Researcher: An aspartate on one of the target's helices faces the CDR3 loop of the starting nanobody. The target is an Imm33 domain-containing immunity protein from Eubacteriales.

Target sequence: MNNFGFVLATKMLVDGKRKVRYMYHEETDNPQDSGWRFFCGDEDDEYVNNPDNIAIYDINTILDIDKSILPYLDSATGTAFEREDENSTFIVSPDFNPDGEEG

Starting nanobody: QVQLVESGGGLVQAGGSLRLSCAASGFTIIYFPVYWYRQAPGKEREWVAAIRSLFGSTRYADSVKGRFTISRDNAKNTVYLQMNSLKPEDTAVYYCNVRLEYGARGKSEYWGQGTQVTVSA

Predicted complex (target, then binder):
């Protein structure tokens, strides 16, 4: 994937080498930012509210941890995927509205 | 705990300007989008503007485009709404809103108490 751009993920996911259980693709105006965001499913509000707990990564760092995300990476912006556990198939998350424009 | 506090509202003549502030505490505003909404008496709450995570790209409702500017000061953990060329139709309570999005059960939404903007003819 040439010029995929960087992604965001929690340090819980990356440092813990935990599979992705929630991910979404949001629009960006910076071509260096892919707009992909990855979470392992064990985060809570306190954890994600701490800026030291989220970081910028190369997509291959995430793929080395969880190759199951690969078929989803061509999905359009405005799409989110969730699964109940790391062995489940992802489904489209029904309540994702990252920009609030339709409100 | 997350708190959002709006300020800067008031009474202004049509054609005037106001700057609203949304001061955040209990989280850092860089990794999740922040929104401004408004609600006029007897109407539903409507979206006004958004500033996205990280690089702060911005979006506006058509009714305010070119007149309102959303911005963020990360050092002050504060989002602003600069409102120029105000019209009586802009009269409303203005709310800031942040949405945390990190899981199927990790969809937290926080609202401020709102600040009144009144634009007289």
């Amino acid at each position: 994937m040439n010029n995929f751009g960087f992604v965001l993920a929690t340090k819980m996911l990356v440092d813990g080498k935990r599979k992705v259980r929630y991910m979404y693709h949001e629009e960006t105006d910076n071509p260096q930012d892919s707009g992909w965001r990855f979470f392992c499913g064990d985060e809570d509000d306190e954890y994600v509210n701490n800026p030291d707990n989220i970081a910028i990564y190369d997509i291959n760092t995430i793929l080395d941890i969880d190759k199951s995300i690969l078929p989803y990476l061509d999905s359009a912006t405005g799409t989110a995927f969730e699964r109940e556990d790391e062995n489940s198939t992802f489904i489209v998350s029904p309540d994702f509205n990252p920009d609030g424009e339709e409100g | 705990q997350v708190q959002l506090v709006e300020s800067g509202g008031g009474l202004v003549q049509a054609g005037g300007s106001l700057r609203l502030s949304c001061a955040a505490s209990g989280f850092t505003i860089i990794y999740f989008p922040v929104y401004w909404y408004r609600q006029a008496p007897g109407k539903e709450r409507e979206w006004v503007a958004a500033i996205r995570s990280l690089f702060g790209s911005t979006r506006y409702a058509d009714s305010v485009k070119g007149r309102f500017t959303i911005s963020r000061d990360n050092a002050k953990n504060t989002v602003y709404l600069q409102m120029n060329s105000l019209k009586p139709e802009d009269t409303a309570v203005y709310y800031c809103n942040v949405r945390l999005e990190y899981g199927a059960r990790g969809k937290s939404e926080y609202w401020g108490q709102g600040t009144q903007v009144t634009v007289s003819a």

Modeller: All structures and outcomes here are computed predictions, unsupported by experiment. Numbering runs sequentially along each chain, with no antibody scheme. Each step is compared with the parent sequence, the best design up to that point.

Researcher: What does R52Y do in CDR2?

Modeller: It gives a large predicted gain and is kept. Arg52 forms salt bridges with the target's Glu27 and Asp99, whereas Tyr52 lies against Glu26 and Glu27 and hydrogen bonds to Asp99. The binder's Pro33 and Ser53 also gain contacts with target Glu26. The ring may seat this region better, outweighing the lost charge pairing.

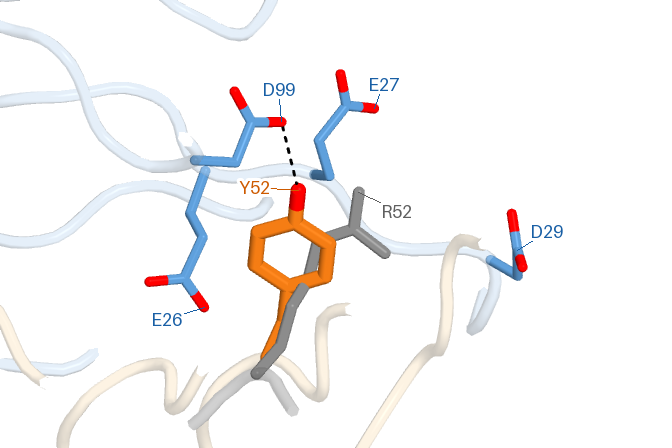
R52Y, with the old side chain gray, the new one orange, and target residues Glu26, Glu27, Asp29 and Asp99 blue. These views use one predicted model apiece and draw its polar contacts as dashes; the text counts only contacts that most of the models share.

Researcher: And F32A+R99Y, in CDR1 and CDR3?

Modeller: The calculation strongly disfavors the pair and finds no reliable binding arrangement. In the parent sequence, Phe32 rests on the target's Val48 and Ile54, and Arg99 hydrogen bonds to the backbone of target Asn97. Either loss could matter, and this step cannot separate them.

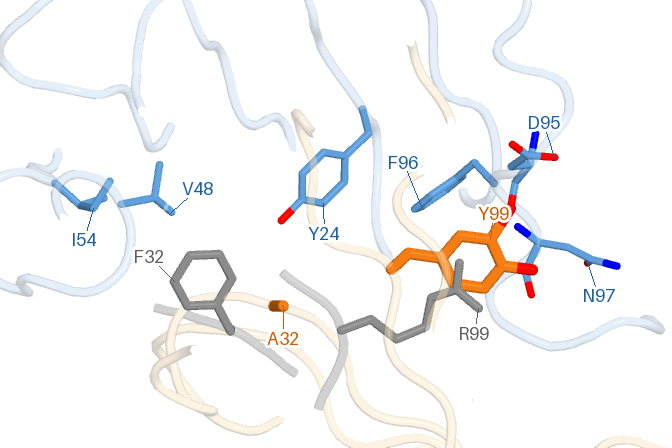
F32A+R99Y near target Val48, Ile54 and Asn97.

Researcher: How about G26P in CDR1?

Modeller: It scores above the parent sequence and is carried forward. Glycine's backbone hydrogen bond to target Asn49 gives way to proline packing against the same residue. Proline restricts the backbone, so it may steady the start of the loop.

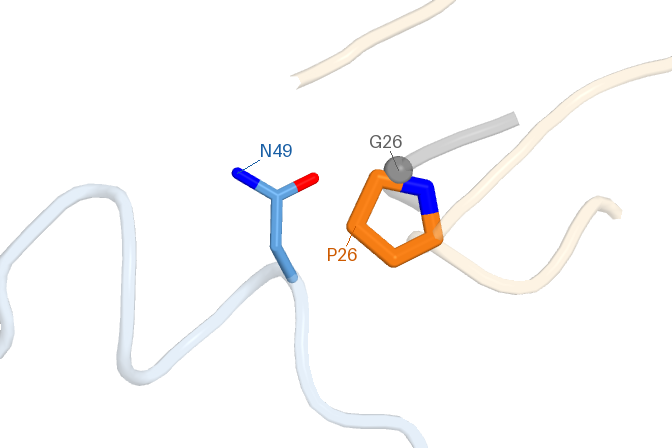
G26P beside target Asn49.

Researcher: What about F27L+L100R, in CDR1 and CDR3?

Modeller: That is a predicted loss. Arg100 adds a salt bridge to target Asp45 and a hydrogen bond to Asn49, residues that leucine only brushes. But Leu27 lacks phenylalanine's packing and backbone hydrogen bond with Asn49, and other CDR1 contacts disappear. Those losses may outweigh the new bonds, though neither swap is tested alone.

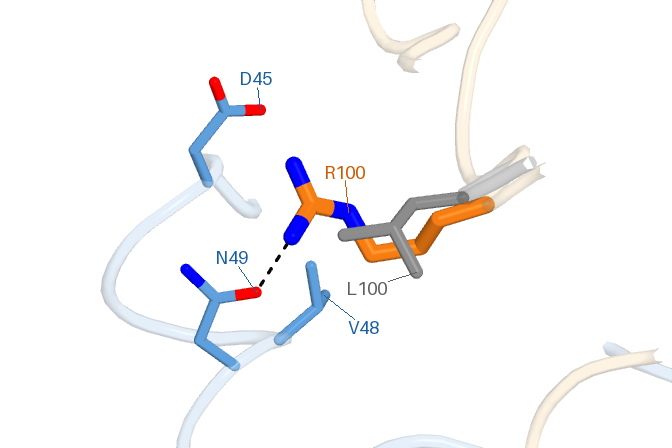
L100R with target Asp45, Val48 and Asn49.

Researcher: How does A104W fare in CDR3?

Modeller: It scores far below the parent sequence. Alanine sits against target Glu82, and tryptophan reaches Glu84 as well. The contacts alone do not explain the drop, but a bulky ring may suit this acidic surface poorly.

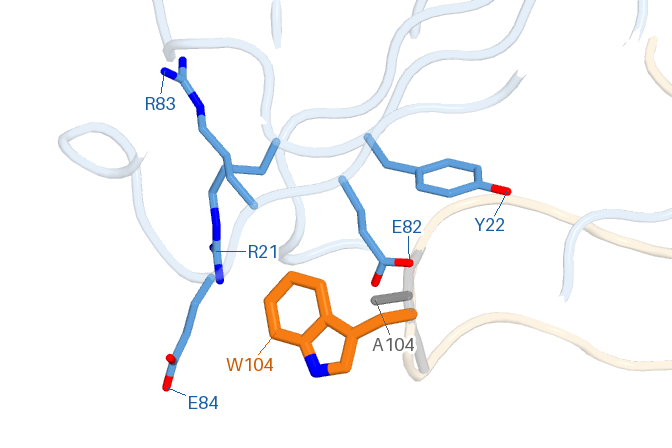
A104W near target Glu82, Arg83 and Glu84.

Researcher: And A104P at the same position?

Modeller: The predicted effect is negative, so alanine stays. Proline keeps the contact with target Glu82 and adds Tyr22. Again, touching more of the target does not help; perhaps the loop needs a residue that is both small and unconstrained.

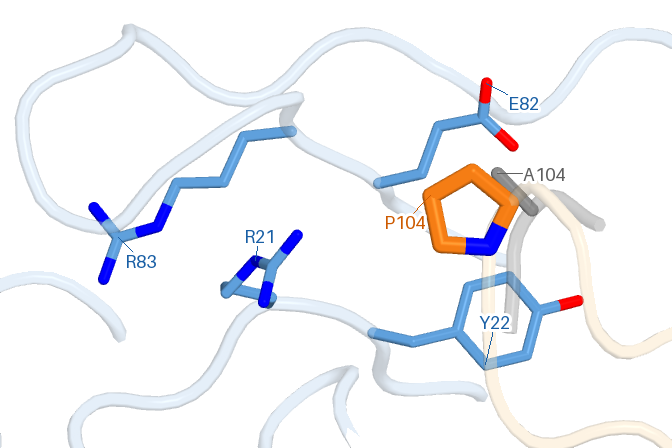
A104P near target Tyr22 and Glu82.

Researcher: What happens with G106R, further along CDR3?

Modeller: It scores about level and is not adopted. Glycine has no stable contact, while arginine hydrogen bonds to the target backbone at Gly41 and Glu43. Meanwhile the binder's Tyr102 loses a bond to target Asp45, and its Lys107 loses one to target Tyr22, so the changes may cancel.

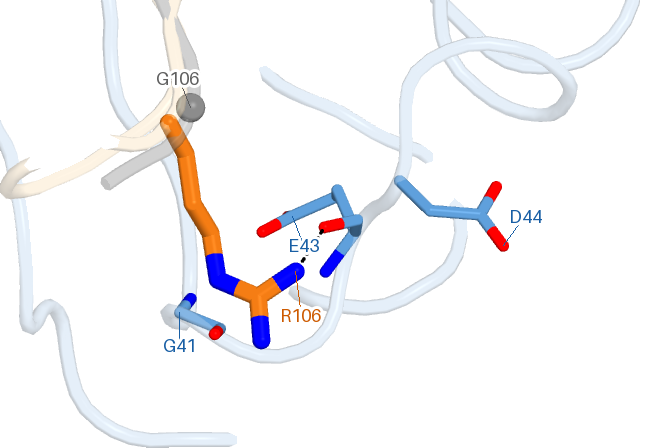
G106R with target Gly41, Glu43 and Asp44.

Researcher: What of S53F in CDR2?

Modeller: It is expected to reduce affinity sharply, and the nanobody can no longer be placed with confidence. Ser53 hydrogen bonds to the target's Glu26 and Arg37. Phenylalanine has no hydroxyl and is probably too large for that polar spot.

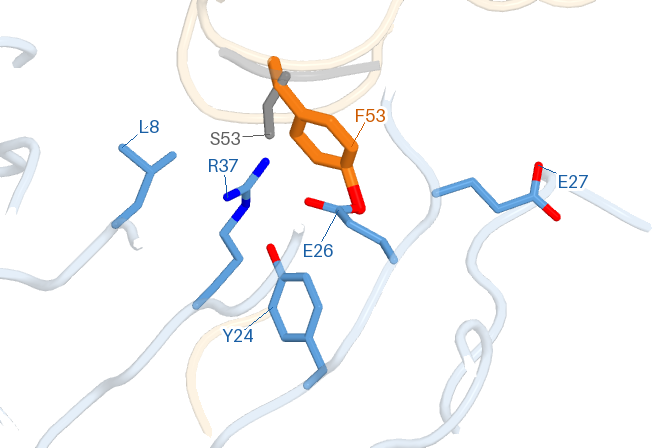
S53F among target Tyr24, Glu26, Glu27 and Arg37.

Researcher: How does F32I do in CDR1?

Modeller: It brings a large predicted loss, with no dependable model of the complex. Isoleucine is still hydrophobic, but shorter and branched near the backbone. Covering the target's Val48 and Ile54 seems to need phenylalanine's reach or flat shape, which also fits the earlier pair containing alanine.

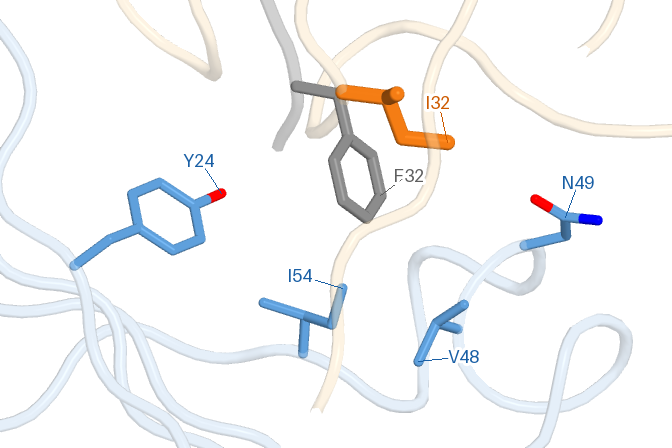
F32I near target Val48 and Ile54.

Researcher: And E101Y+Y102F, both in CDR3?

Modeller: The pair is favored by the calculation and joins the parent sequence. Glu101 hydrogen bonds to target Tyr22 and touches Tyr24 and Phe96. Tyr101 lies against all those rings and bonds to the backbone of target Asn97. Phe102 loses tyrosine's hydrogen bonds to target Asp45 but keeps its packing, including Phe39 and Val48. Trading a negative charge for a ring plausibly suits an aromatic patch on an acidic target, but this step isolates neither swap.

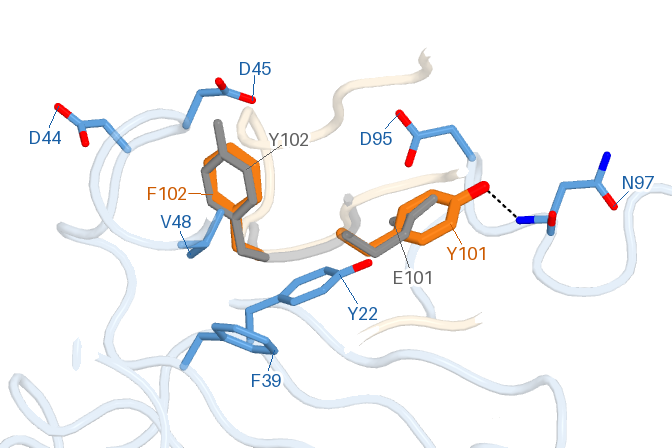
E101Y+Y102F with target Tyr22, Phe39, Asp45, Val48 and Asn97.

Researcher: What does P26L do in CDR1?

Modeller: It scores below the parent sequence. Both residues only graze target Asn49 in this comparison, but with leucine the binder's neighboring Phe27 loses its packing and backbone hydrogen bond there. That fits the idea that proline helps by shaping the loop.

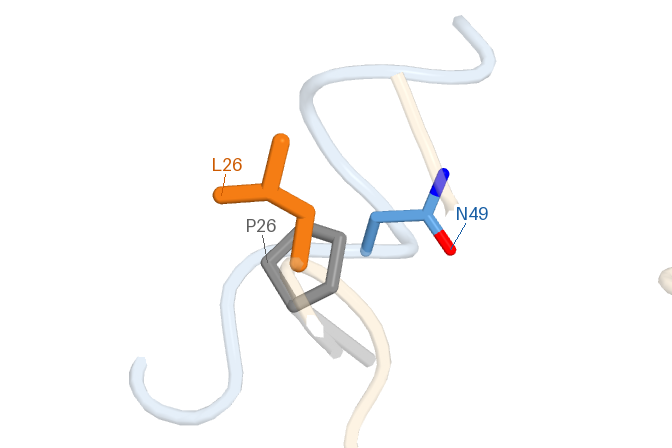
P26L beside target Asn49.

Researcher: And T28S, in the same loop?

Modeller: It is expected to enhance affinity and is kept. Serine rests against target Pro51 just as threonine does. Elsewhere, the binder's Lys107 gains a hydrogen bond to target Ser93, but the local contacts do not reveal why removing a methyl group helps.

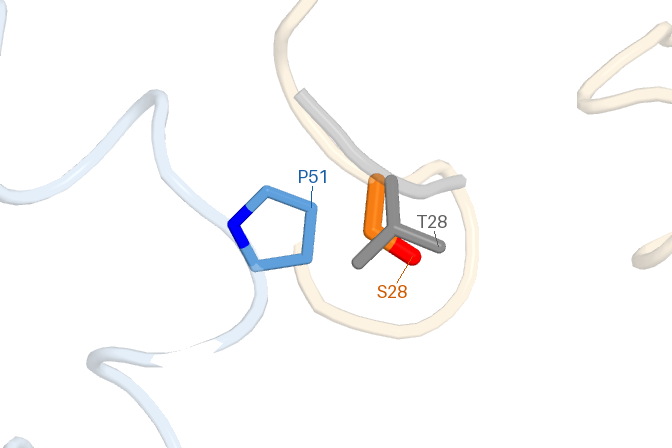
T28S beside target Pro51.

Researcher: How does F32I fare on this updated parent sequence?

Modeller: It is again strongly disfavored, and no convincing complex emerges. The swaps adopted since evidently do not make up for taking phenylalanine off the target's Val48 and Ile54.

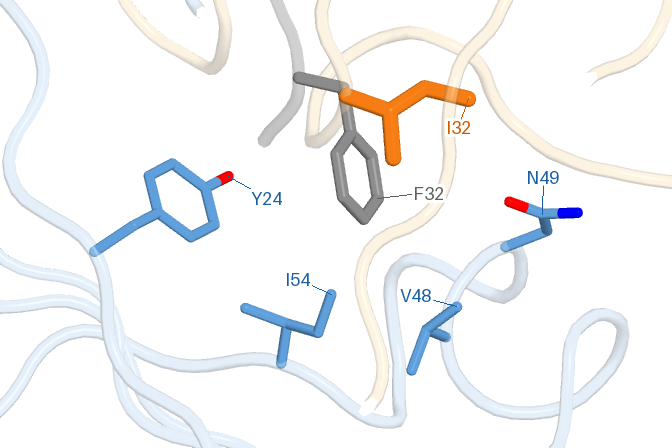
F32I with target Tyr24, Val48, Asn49 and Ile54.

Researcher: What about its neighbor, with Y31F?

Modeller: The predicted effect is neutral, and tyrosine stays. Phenylalanine keeps the packing against target Leu8, Pro51 and Ile54 while losing the hydrogen bond to the Ile54 backbone. The hydroxyl therefore seems to add little.

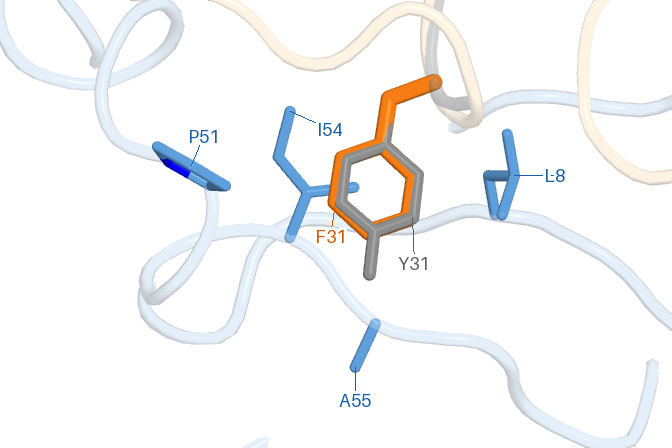
Y31F among target Leu8, Pro51 and Ile54.

Researcher: What comes of Y101K+A104I in CDR3?

Modeller: A predicted loss. Lys101 hardly reaches target Tyr22 and gives up tyrosine's contacts with Tyr24, Phe96 and Asn97. Ile104 keeps alanine's contact with target Glu82, adding a backbone hydrogen bond there and packing against Ile91. Lost aromatic packing is a likely cause, but other replacements of the binder's Ala104 also score lower, so both swaps may contribute.

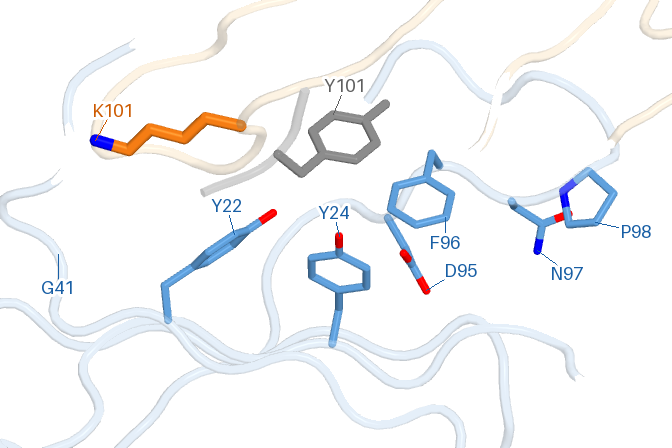
Y101K near target Tyr22, Tyr24, Phe96 and Asn97.

Researcher: And Y35K in CDR1?

Modeller: The predicted effect is strongly negative, leaving the binding geometry uncertain. Tyr35 lies against the target's Pro98 and Asp99 and hydrogen bonds to the Pro98 backbone. A flexible positive side chain apparently cannot replace that fit, even beside an aspartate.

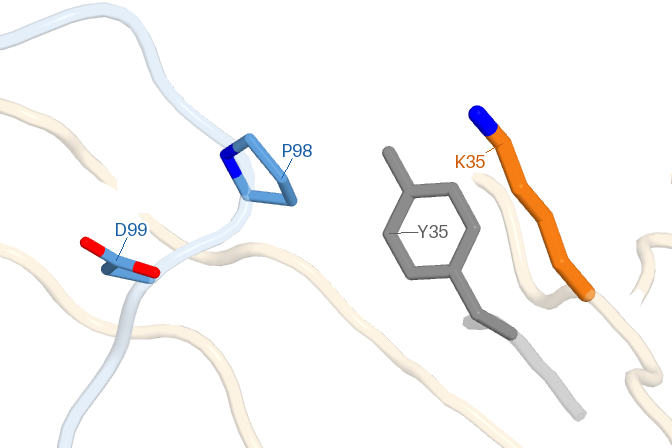
Y35K beside target Pro98 and Asp99.

Researcher: What does the CDR3 reversal F102Y do?

Modeller: Predicted affinity is essentially unchanged, so phenylalanine stays. Tyrosine keeps the same packing and restores the hydrogen bonds to target Asp45, while the binder's framework Tyr37 loses contact with target Gly100. Either ring appears to serve, suggesting that E101Y drives the earlier paired gain.

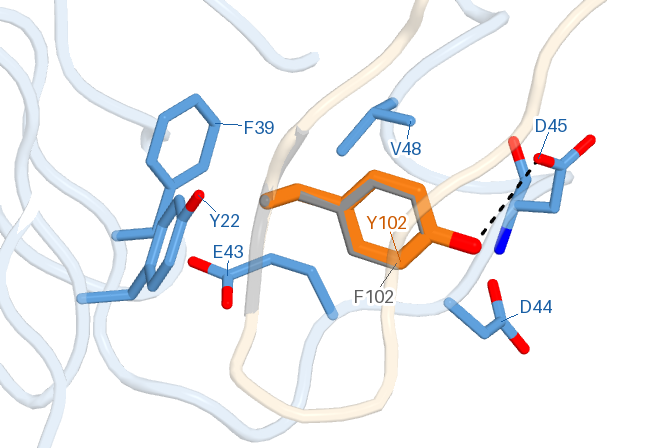
F102Y with target Phe39, Asp45 and Val48.

Researcher: Which design comes out best overall?

Modeller: The one carrying G26P+T28S+R52Y+E101Y+Y102F. It scores far above the starting nanobody, and its interface is predicted with confidence.

Final sequence: QVQLVESGGGLVQAGGSLRLSCAASPFSIIYFPVYWYRQAPGKEREWVAAIYSLFGSTRYADSVKGRFTISRDNAKNTVYLQMNSLKPEDTAVYYCNVRLYFGARGKSEYWGQGTQVTVSA

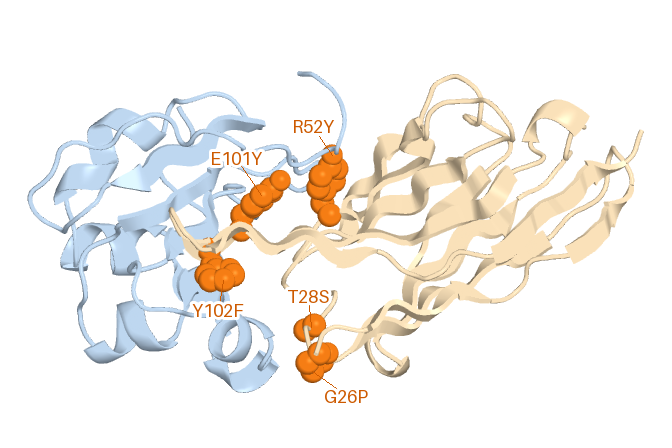
The whole final complex, with the target pale blue, the binder pale orange, and side chains that differ from the start as orange spheres.

Researcher: So what does this target want from a binder?

Modeller: Despite its acidity, the predictions favor well-placed aromatic rings. The binder's Phe32 covers target Val48 and Ile54, its Tyr35 meets Pro98, its Tyr52 lies along Glu26 and Glu27, and its Tyr101 joins Tyr22, Tyr24 and Phe96. Either tyrosine or phenylalanine serves at binder position 31, and also at 102, which faces the target's helical Asp45.

Around those rings, the predictions favor compact binder residues: proline at 26, serine at 28, a hydrogen-bonding serine at 53 and alanine at 104. They disfavor bulk at 53 or 104 and removal of the rings at 32 or 35. Positive charge is no shortcut, since no step that introduces lysine or arginine gives a predicted gain.